The target is a Rieske domain-containing protein from Sedentaria.

Target sequence: MADSNWHKVGDVTSLSRRRCHPLYAETNKNDDLVLLFARGQFHAMEAWCSHLGGPLFKGDIEDFQGRPHIMCPWHGYMFDVEKGTNSIGLRQEVFPTKVEEGHVWVQYKCPLKLEPIGR

Starting antibody Fv, numbered sequentially along each chain: VH: EVQLVESGGGLVQPGGSLRLSCAASGFTLSDYQMHWVRQAPGKGLEWVAKIWIDTGVTYYADSVKGRFTISADTSKNTAYLQMNSLRAEDTAVYYCSRVESSSDSKAFDYWGQGTLVTVSS VL: DIQMTQSPSSLSASVGDRVTITCRASQDIDDDLAWYQQKPGKAPKLLIYSADDLESGVPSRFSGSRSGTDFTLTISSLQPEDFATYYCQQYRSSVKTTFGQGTKVEIK

Here is the predicted structure of the unmutated complex.
Amino acid sequence: MADSNWHKVGDVTSLSRRRCHPLYAETNKNDDLVLLFARGQFHAMEAWCSHLGGPLFKGDIEDFQGRPHIMCPWHGYMFDVEKGTNSIGLRQEVFPTKVEEGHVWVQYKCPLKLEPIGR
Amino acid sequence: EVQLVESGGGLVQPGGSLRLSCAASGFTLSDYQMHWVRQAPGKGLEWVAKIWIDTGVTYYADSVKGRFTISADTSKNTAYLQMNSLRAEDTAVYYCSRVESSSDSKAFDYWGQGTLVTVSS
Amino acid sequence: DIQMTQSPSSLSASVGDRVTITCRASQDIDDDLAWYQQKPGKAPKLLIYSADDLESGVPSRFSGSRSGTDFTLTISSLQPEDFATYYCQQYRSSVKTTFGQGTKVEIK
Repeated sequence: MADSNWHKVGDVTSLSRRRCHPLYAETNKNDDLVLLFARGQFHAMEAWCSHLGGPLFKGDIEDFQGRPHIMCPWHGYMFDVEKGTNSIGLRQEVFPTKVEEGHVWVQYKCPLKLEPIGR
Repeated sequence: EVQLVESGGGLVQPGGSLRLSCAASGFTLSDYQMHWVRQAPGKGLEWVAKIWIDTGVTYYADSVKGRFTISADTSKNTAYLQMNSLRAEDTAVYYCSRVESSSDSKAFDYWGQGTLVTVSS
Repeated sequence: DIQMTQSPSSLSASVGDRVTITCRASQDIDDDLAWYQQKPGKAPKLLIYSADDLESGVPSRFSGSRSGTDFTLTISSLQPEDFATYYCQQYRSSVKTTFGQGTKVEIK
């Protein structure tokens, strides 16, 4: 993995009010992430389901086998929010997050925005 | 032409069982979620259950969880609702509907005509 | 669970009236809201999806709008065939979809 910088994505209080936020990459749509909030912690993963590209940011977070999972709304596949793993071997790449000085940060190859980008 | 035809409704005593069928034509079930929605006489719409056909993942309303099972047989292009331990409050017209799995809209664009289930002593 | 509170529960109106029906979601549901029309003895018919998108074949006198968690169905000039019960539905949740309790539009 190439060295990645930390990018500020928003205010903790605001971002913790919803379970999912799309994070729009300035590079291209395939680089978009989803920011997930579960059990008081933020997680980041690829926005598009590894099955057929369904939008994970439109999905729900469900408890499965004692762990939070993001469910793809297109076909119901669930991915562990921390590990990005799935029961049939699909995988989502996950990215480090942190909370510093009231802000959520994601370690990623490019800047991420909360509002849609005209691309 | 897309069509959904429900069948299997009828009169049953409390504690009894019925199996509803939803025969689909004009589309292939495997590309869809199938849903059951019911409406008690003079009341509003209540969502009951859904299934993602290709993964077999199911969800149920709390009022029916543990008693009802949604399923499908893709070879017959038919979805089913197995209803066990029926109660008077399950009395309703039962509709099936579909949602295309890869659609961003999860609205119900097609509905069957409904099948009446009456649970009475 | 996401609750949908629909108001009013019923209304009386005359042909030509402007009719407004509202639904309020108990939490943010984005634009993932649909409106249905149901006549007695018939299945519901989809009118509006994605809060403000008109379903094919639905007359343009029907429109939808959103302000935060408040959603509105408007009939700009009520016609005789519009006397029916109207339901909203949230489909933001992949687990459970929910309906409002309905609004009966009756002839005055």

Every structure and every verdict on binding here comes from computation, and none from measurement.

The first step makes the light-chain edit V95T in CDR-L3, and predicted binding is about the same. Valine lies against target D60 and E62 and hydrogen bonds to D60 through its backbone. Threonine bonds to target E62 instead and rests on E62 and M71, while light-chain R92 ends up near the like-charged target R18. Gains and losses may simply cancel, and the starting design is kept.

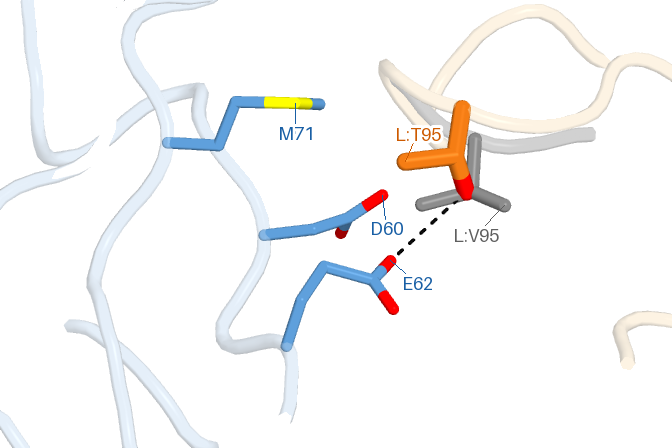
Light-chain V95T beside target D60, E62 and M71, with the old side chain in gray, the new one in orange and target residues in blue. These views use one predicted model apiece and draw its polar contacts as dashes; the discussion ignores those that don't recur across predictions.

Heavy-chain K106V, in CDR-H3, weakens predicted binding. The lysine only grazes target P73 and W74, and the variant cannot be placed reliably on the target, so the contacts do not explain the loss. The lysine stays.

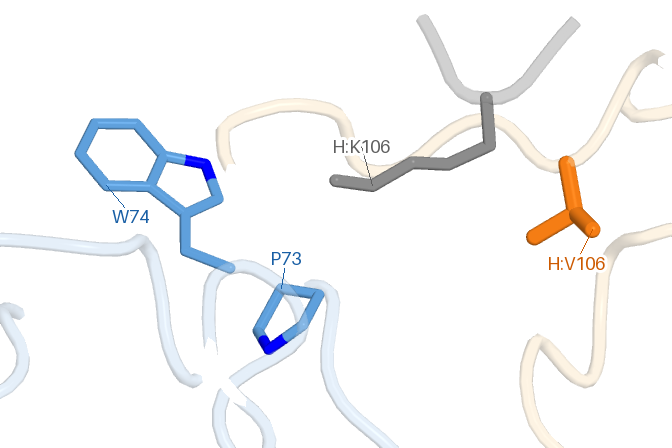
Heavy-chain K106V with target P73 and W74.

The next step combines heavy-chain S101N with light-chain D28G and D30K, and predicted binding is far weaker. The serine only brushes target P73, W74 and H75, but both CDR-L1 aspartates form salt bridges with target R18. There is no dependable model of the variant. Removing both acids and putting a lysine near that arginine is a plausible cause, though the edits are not tested separately. None is retained.

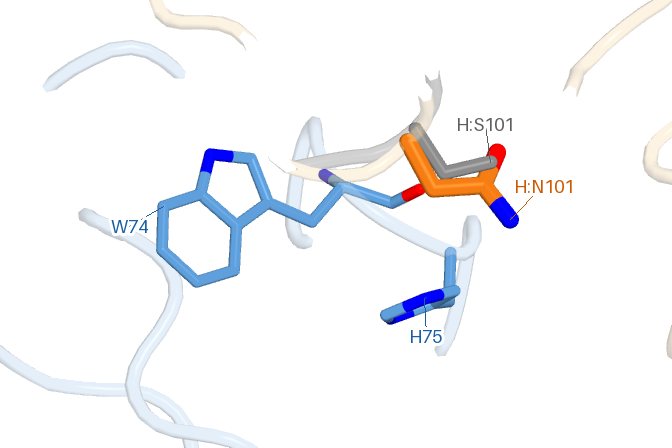
Heavy-chain S101N, laid onto the earlier design's pose, with target W74 and H75.

With heavy-chain Q33Y and light-chain S93Q and S94R, predicted binding is again much weaker. The CDR-H1 glutamine hardly reaches target P73, while both CDR-L3 serines hydrogen bond to target D60, light-chain S94 through its backbone. This variant also lacks a trustworthy pose, so crowding by three larger side chains is only a guess. The starting design stands.

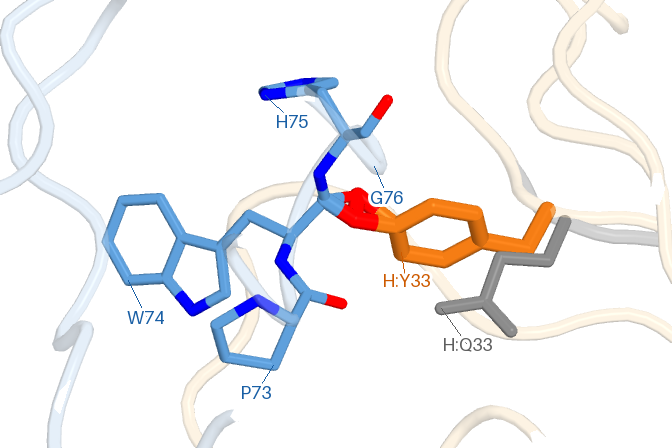
Heavy-chain Q33Y with target P73, W74, H75 and G76.

Heavy-chain S102E, in CDR-H3, makes predicted binding stronger. Serine rests against target W74 alone, whereas glutamate extends across W74 and H75 and hydrogen bonds to the histidine. Heavy-chain W52 also gains packing against target W74. The longer side chain probably brings a good acceptor within reach of the imidazole. This becomes the best design so far.

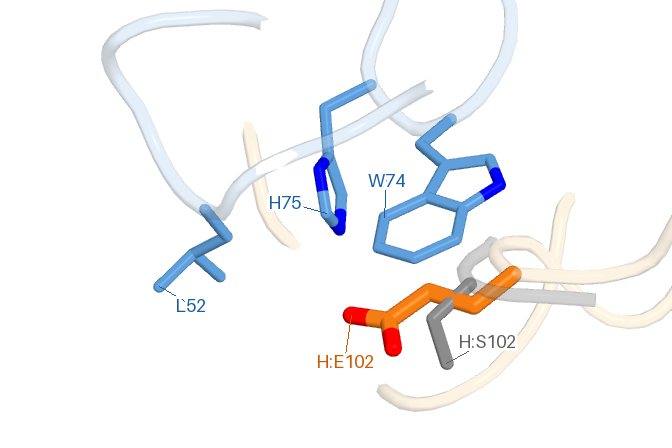
Heavy-chain S102E with target L52, W74 and H75.

On that background, heavy-chain S101L with light-chain Q27Y and R92S gives far weaker predicted binding. Two marginal positions do gain contacts: the leucine meets target H75, and the tyrosine lies on target R18 and bonds to the R19 backbone. But light-chain R92 was bonding to the backbone of target K58 and G59 and pairing with D60, and serine scarcely reaches that stretch. The salt bridges from heavy-chain D104 to target K58 and from light-chain D30 to target R18 go too. These polar losses likely outweigh the new packing, and the edits are dropped.

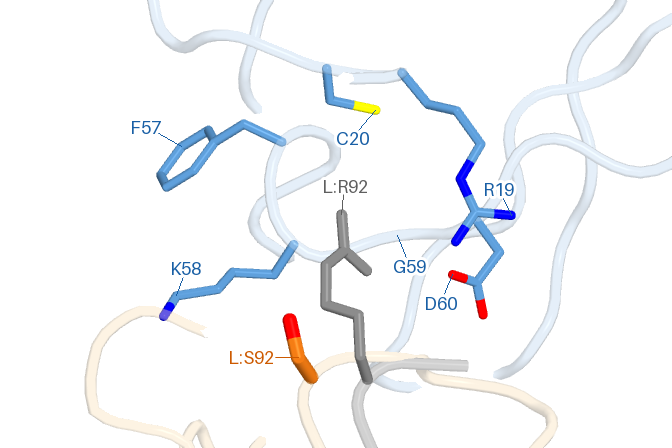
Light-chain R92S with target R19, C20 and F57 through D60.

Heavy-chain W52Q comes next, with light-chain R92Y and S94K, and predicted binding is weaker. In CDR-H2, tryptophan covers target W74, H75 and G76 and bonds to the W74 backbone, while glutamine touches only H75. The tyrosine trades the arginine's bonds for contacts with target R19. The lysine keeps the backbone bond to target D60 but brings a positive charge near R19. Lost aromatic surface and repulsion could both contribute, despite new salt bridges from light-chain D30 and D32 to target K58. The variant is set aside.

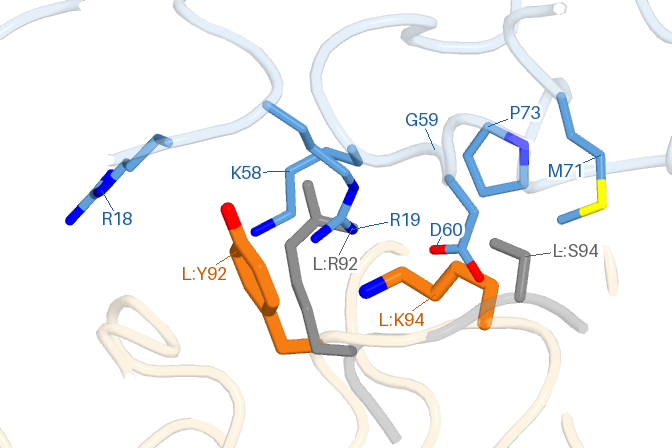
Light-chain R92Y and S94K with target R18, R19, K58, G59, D60, M71 and P73.

A step joining heavy-chain W52F to light-chain R92F and V95T strengthens predicted binding. The heavy-chain phenylalanine gives up the tryptophan's hydrogen bond but keeps its packing and adds target M71. The threonine retains the contacts valine has here with target E62 and M71, and adds hydrogen bonds to D60 and E62. Light-chain F92 makes only glancing contact, so the arginine's bonds appear dispensable in this setting. Target K58 switches partners from heavy-chain D104 to light-chain D30. No single edit can take the credit, and light-chain V95T was neutral alone earlier. All three are carried forward.

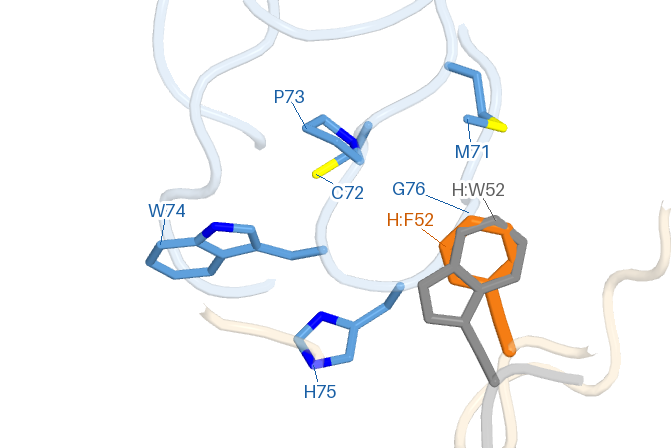
Heavy-chain W52F with target M71 through G76.

After heavy-chain F52M, predicted binding is essentially unchanged. Methionine covers nearly the same patch, touching target P73 in place of W74. Heavy-chain Q33 gains a bond to the target W74 backbone, while the bonds from heavy-chain E102 to target H75 and from light-chain T95 to target E62 disappear. A sizeable hydrophobic side chain seems to serve here without a ring. The best design so far keeps phenylalanine.

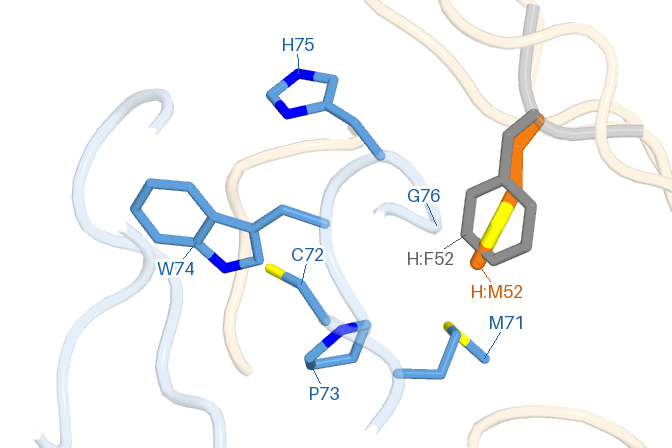
Heavy-chain F52M with target M71 through G76.

Two CDR-H3 edits, heavy-chain V99T and D104F, yield stronger predicted binding. Neither valine nor threonine at heavy-chain position 99 holds a contact with the target. The aspartate has no lasting partner by now either, but phenylalanine settles against target P55, F57 and K58. Proline, an aromatic ring and the aliphatic stem of a lysine offer a suitable nonpolar surface. That packing is the likelier explanation, although an indirect effect of the threonine cannot be excluded. Both edits join the best design so far.

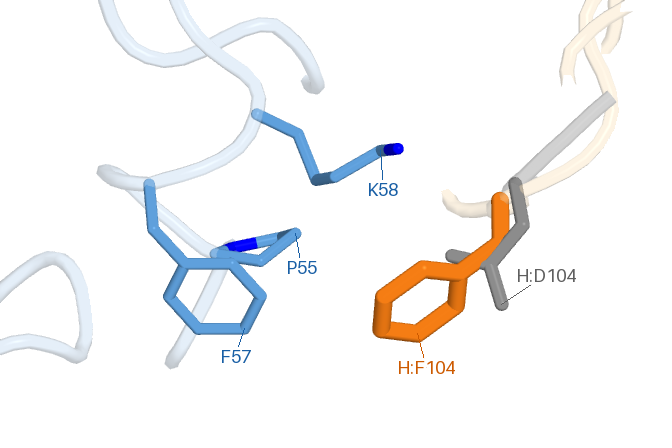
Heavy-chain D104F with target P55, F57 and K58.

When heavy-chain S103T accompanies light-chain D32G and F92L, predicted binding weakens sharply. The threonine adds a backbone hydrogen bond to target W74, but glycine removes a salt bridge with target K58. Light-chain F92, which now lies against target R18 and R19 and bonds to R19 through its backbone, gives way to a leucine that merely skims K58. Heavy-chain F104 also slips off target F57. A looser hold on the target's basic residues may be the main cost, and the edits are discarded.

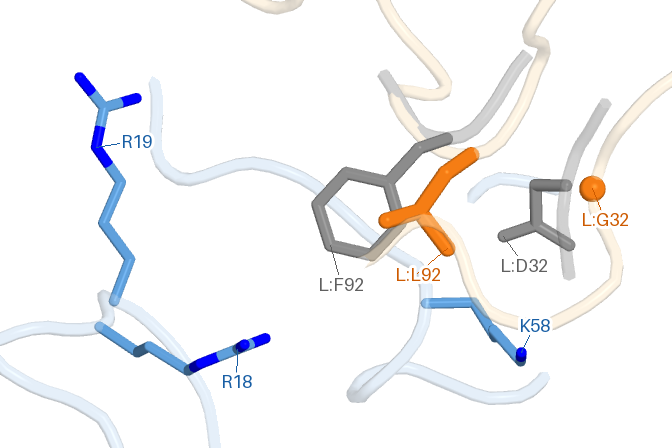
Light-chain F92L and D32G with target R18, R19 and K58.

Pairing heavy-chain S103W with light-chain D28I leaves predicted binding weaker. For all its size, tryptophan engages target W74 as faintly as serine did, and isoleucine cannot replace the salt bridge to target R18. Light-chain D30 also loses its bridge to target K58, and heavy-chain K106 its bond to the target P73 backbone. The pair seems to sacrifice charge pairing for no useful packing, and it is not kept.

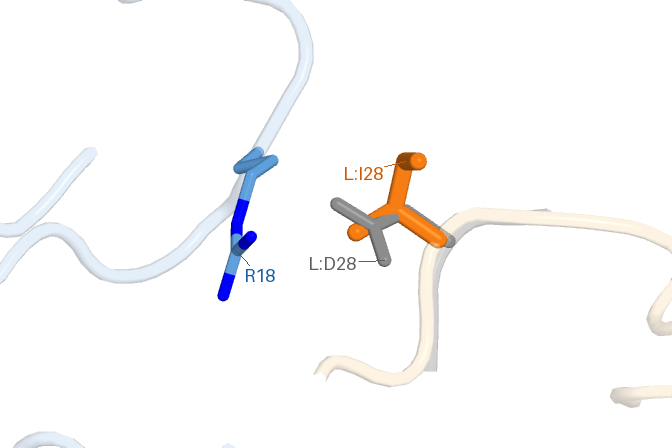
Light-chain D28I with target R18.

Heavy-chain E102Y plus light-chain F92Y and S93K also weakens predicted binding. The heavy-chain tyrosine preserves the bond to target H75 and adds contact with L52, so it shows no obvious fault. The light-chain tyrosine bonds to target R18 but loses the packing on both arginines. The lysine exchanges serine's bond to target D60 for bonds to the F57 and G59 backbone, placing its charge near R18. Light-chain S94 and T95 lose bonds to target D60 as well. The trouble probably lies in CDR-L3, and the best design so far is unchanged.

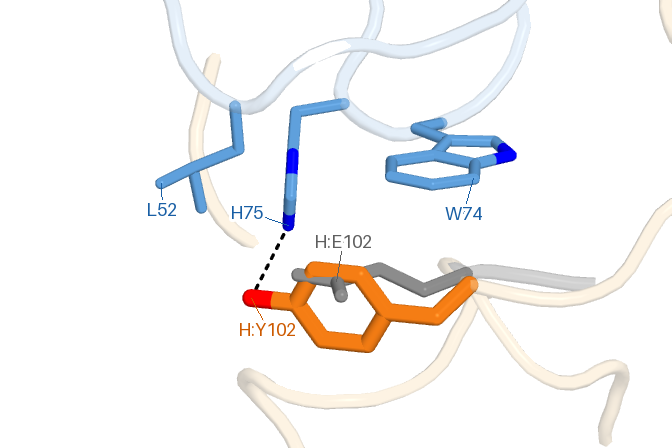
Heavy-chain E102Y with target L52, W74 and H75.

With heavy-chain E102D and F104V and light-chain T95I, predicted binding comes out weaker. The shorter aspartate still meets target W74 but no longer bonds to H75, and valine leaves the patch at target P55, F57 and K58 uncovered. Isoleucine sits against target D60 and E62 without the threonine's hydrogen bonds. Each edit removes something plausibly useful, so the loss cannot be assigned to one, and none is adopted.

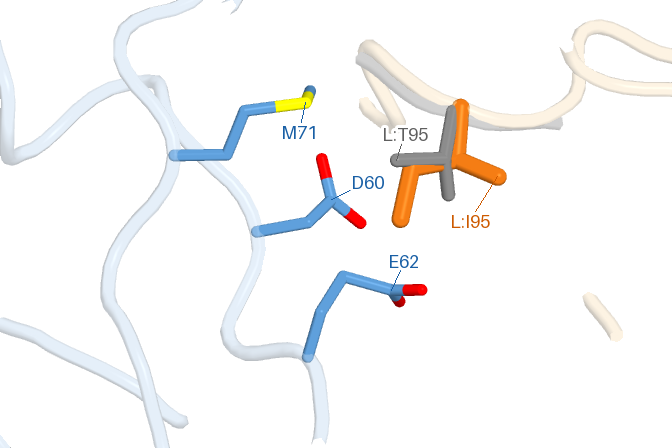
Light-chain T95I with target D60, E62 and M71.

The best design overall carries heavy-chain W52F, V99T, S102E and D104F with light-chain R92F and V95T. Its predicted binding is far stronger than that of the starting design, and its interface is modelled with moderate confidence.

Final sequence: VH: EVQLVESGGGLVQPGGSLRLSCAASGFTLSDYQMHWVRQAPGKGLEWVAKIFIDTGVTYYADSVKGRFTISADTSKNTAYLQMNSLRAEDTAVYYCSRTESESFSKAFDYWGQGTLVTVSS VL: DIQMTQSPSSLSASVGDRVTITCRASQDIDDDLAWYQQKPGKAPKLLIYSADDLESGVPSRFSGSRSGTDFTLTISSLQPEDFATYYCQQYFSSTKTTFGQGTKVEIK

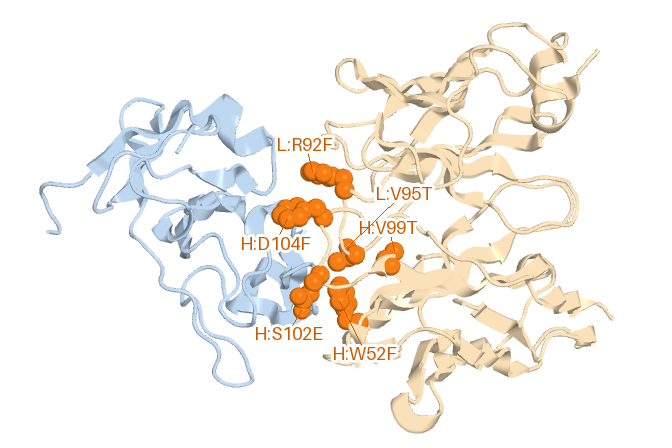
The whole final complex, with the target in pale blue, the binder in pale orange and side chains that differ from the start as orange spheres.

The predictions favor a heavy chain that supplies hydrophobic packing and a light chain that supplies much of the polar recognition. On the heavy chain, that means phenylalanine or methionine at 52 against target M71 through G76, a side chain at 102 long enough to hydrogen bond to target H75, as glutamate is, and phenylalanine at 104 against target P55, F57 and K58. Lysine is preferred to valine at heavy-chain 106.

On the light chain, they favor aspartates at 28, 30 and 32 facing target R18 and K58, phenylalanine at 92 against target R18 and R19, and small hydroxyl-bearing residues at 93 to 95 that let the loop bond to target D60. They argue against stripping out those acids, adding positive charge near target R18 and R19, or cutting the main packing residues down to small or polar ones. Most of these preferences rest on combined edits, so they are firmer as a pattern than at any one position.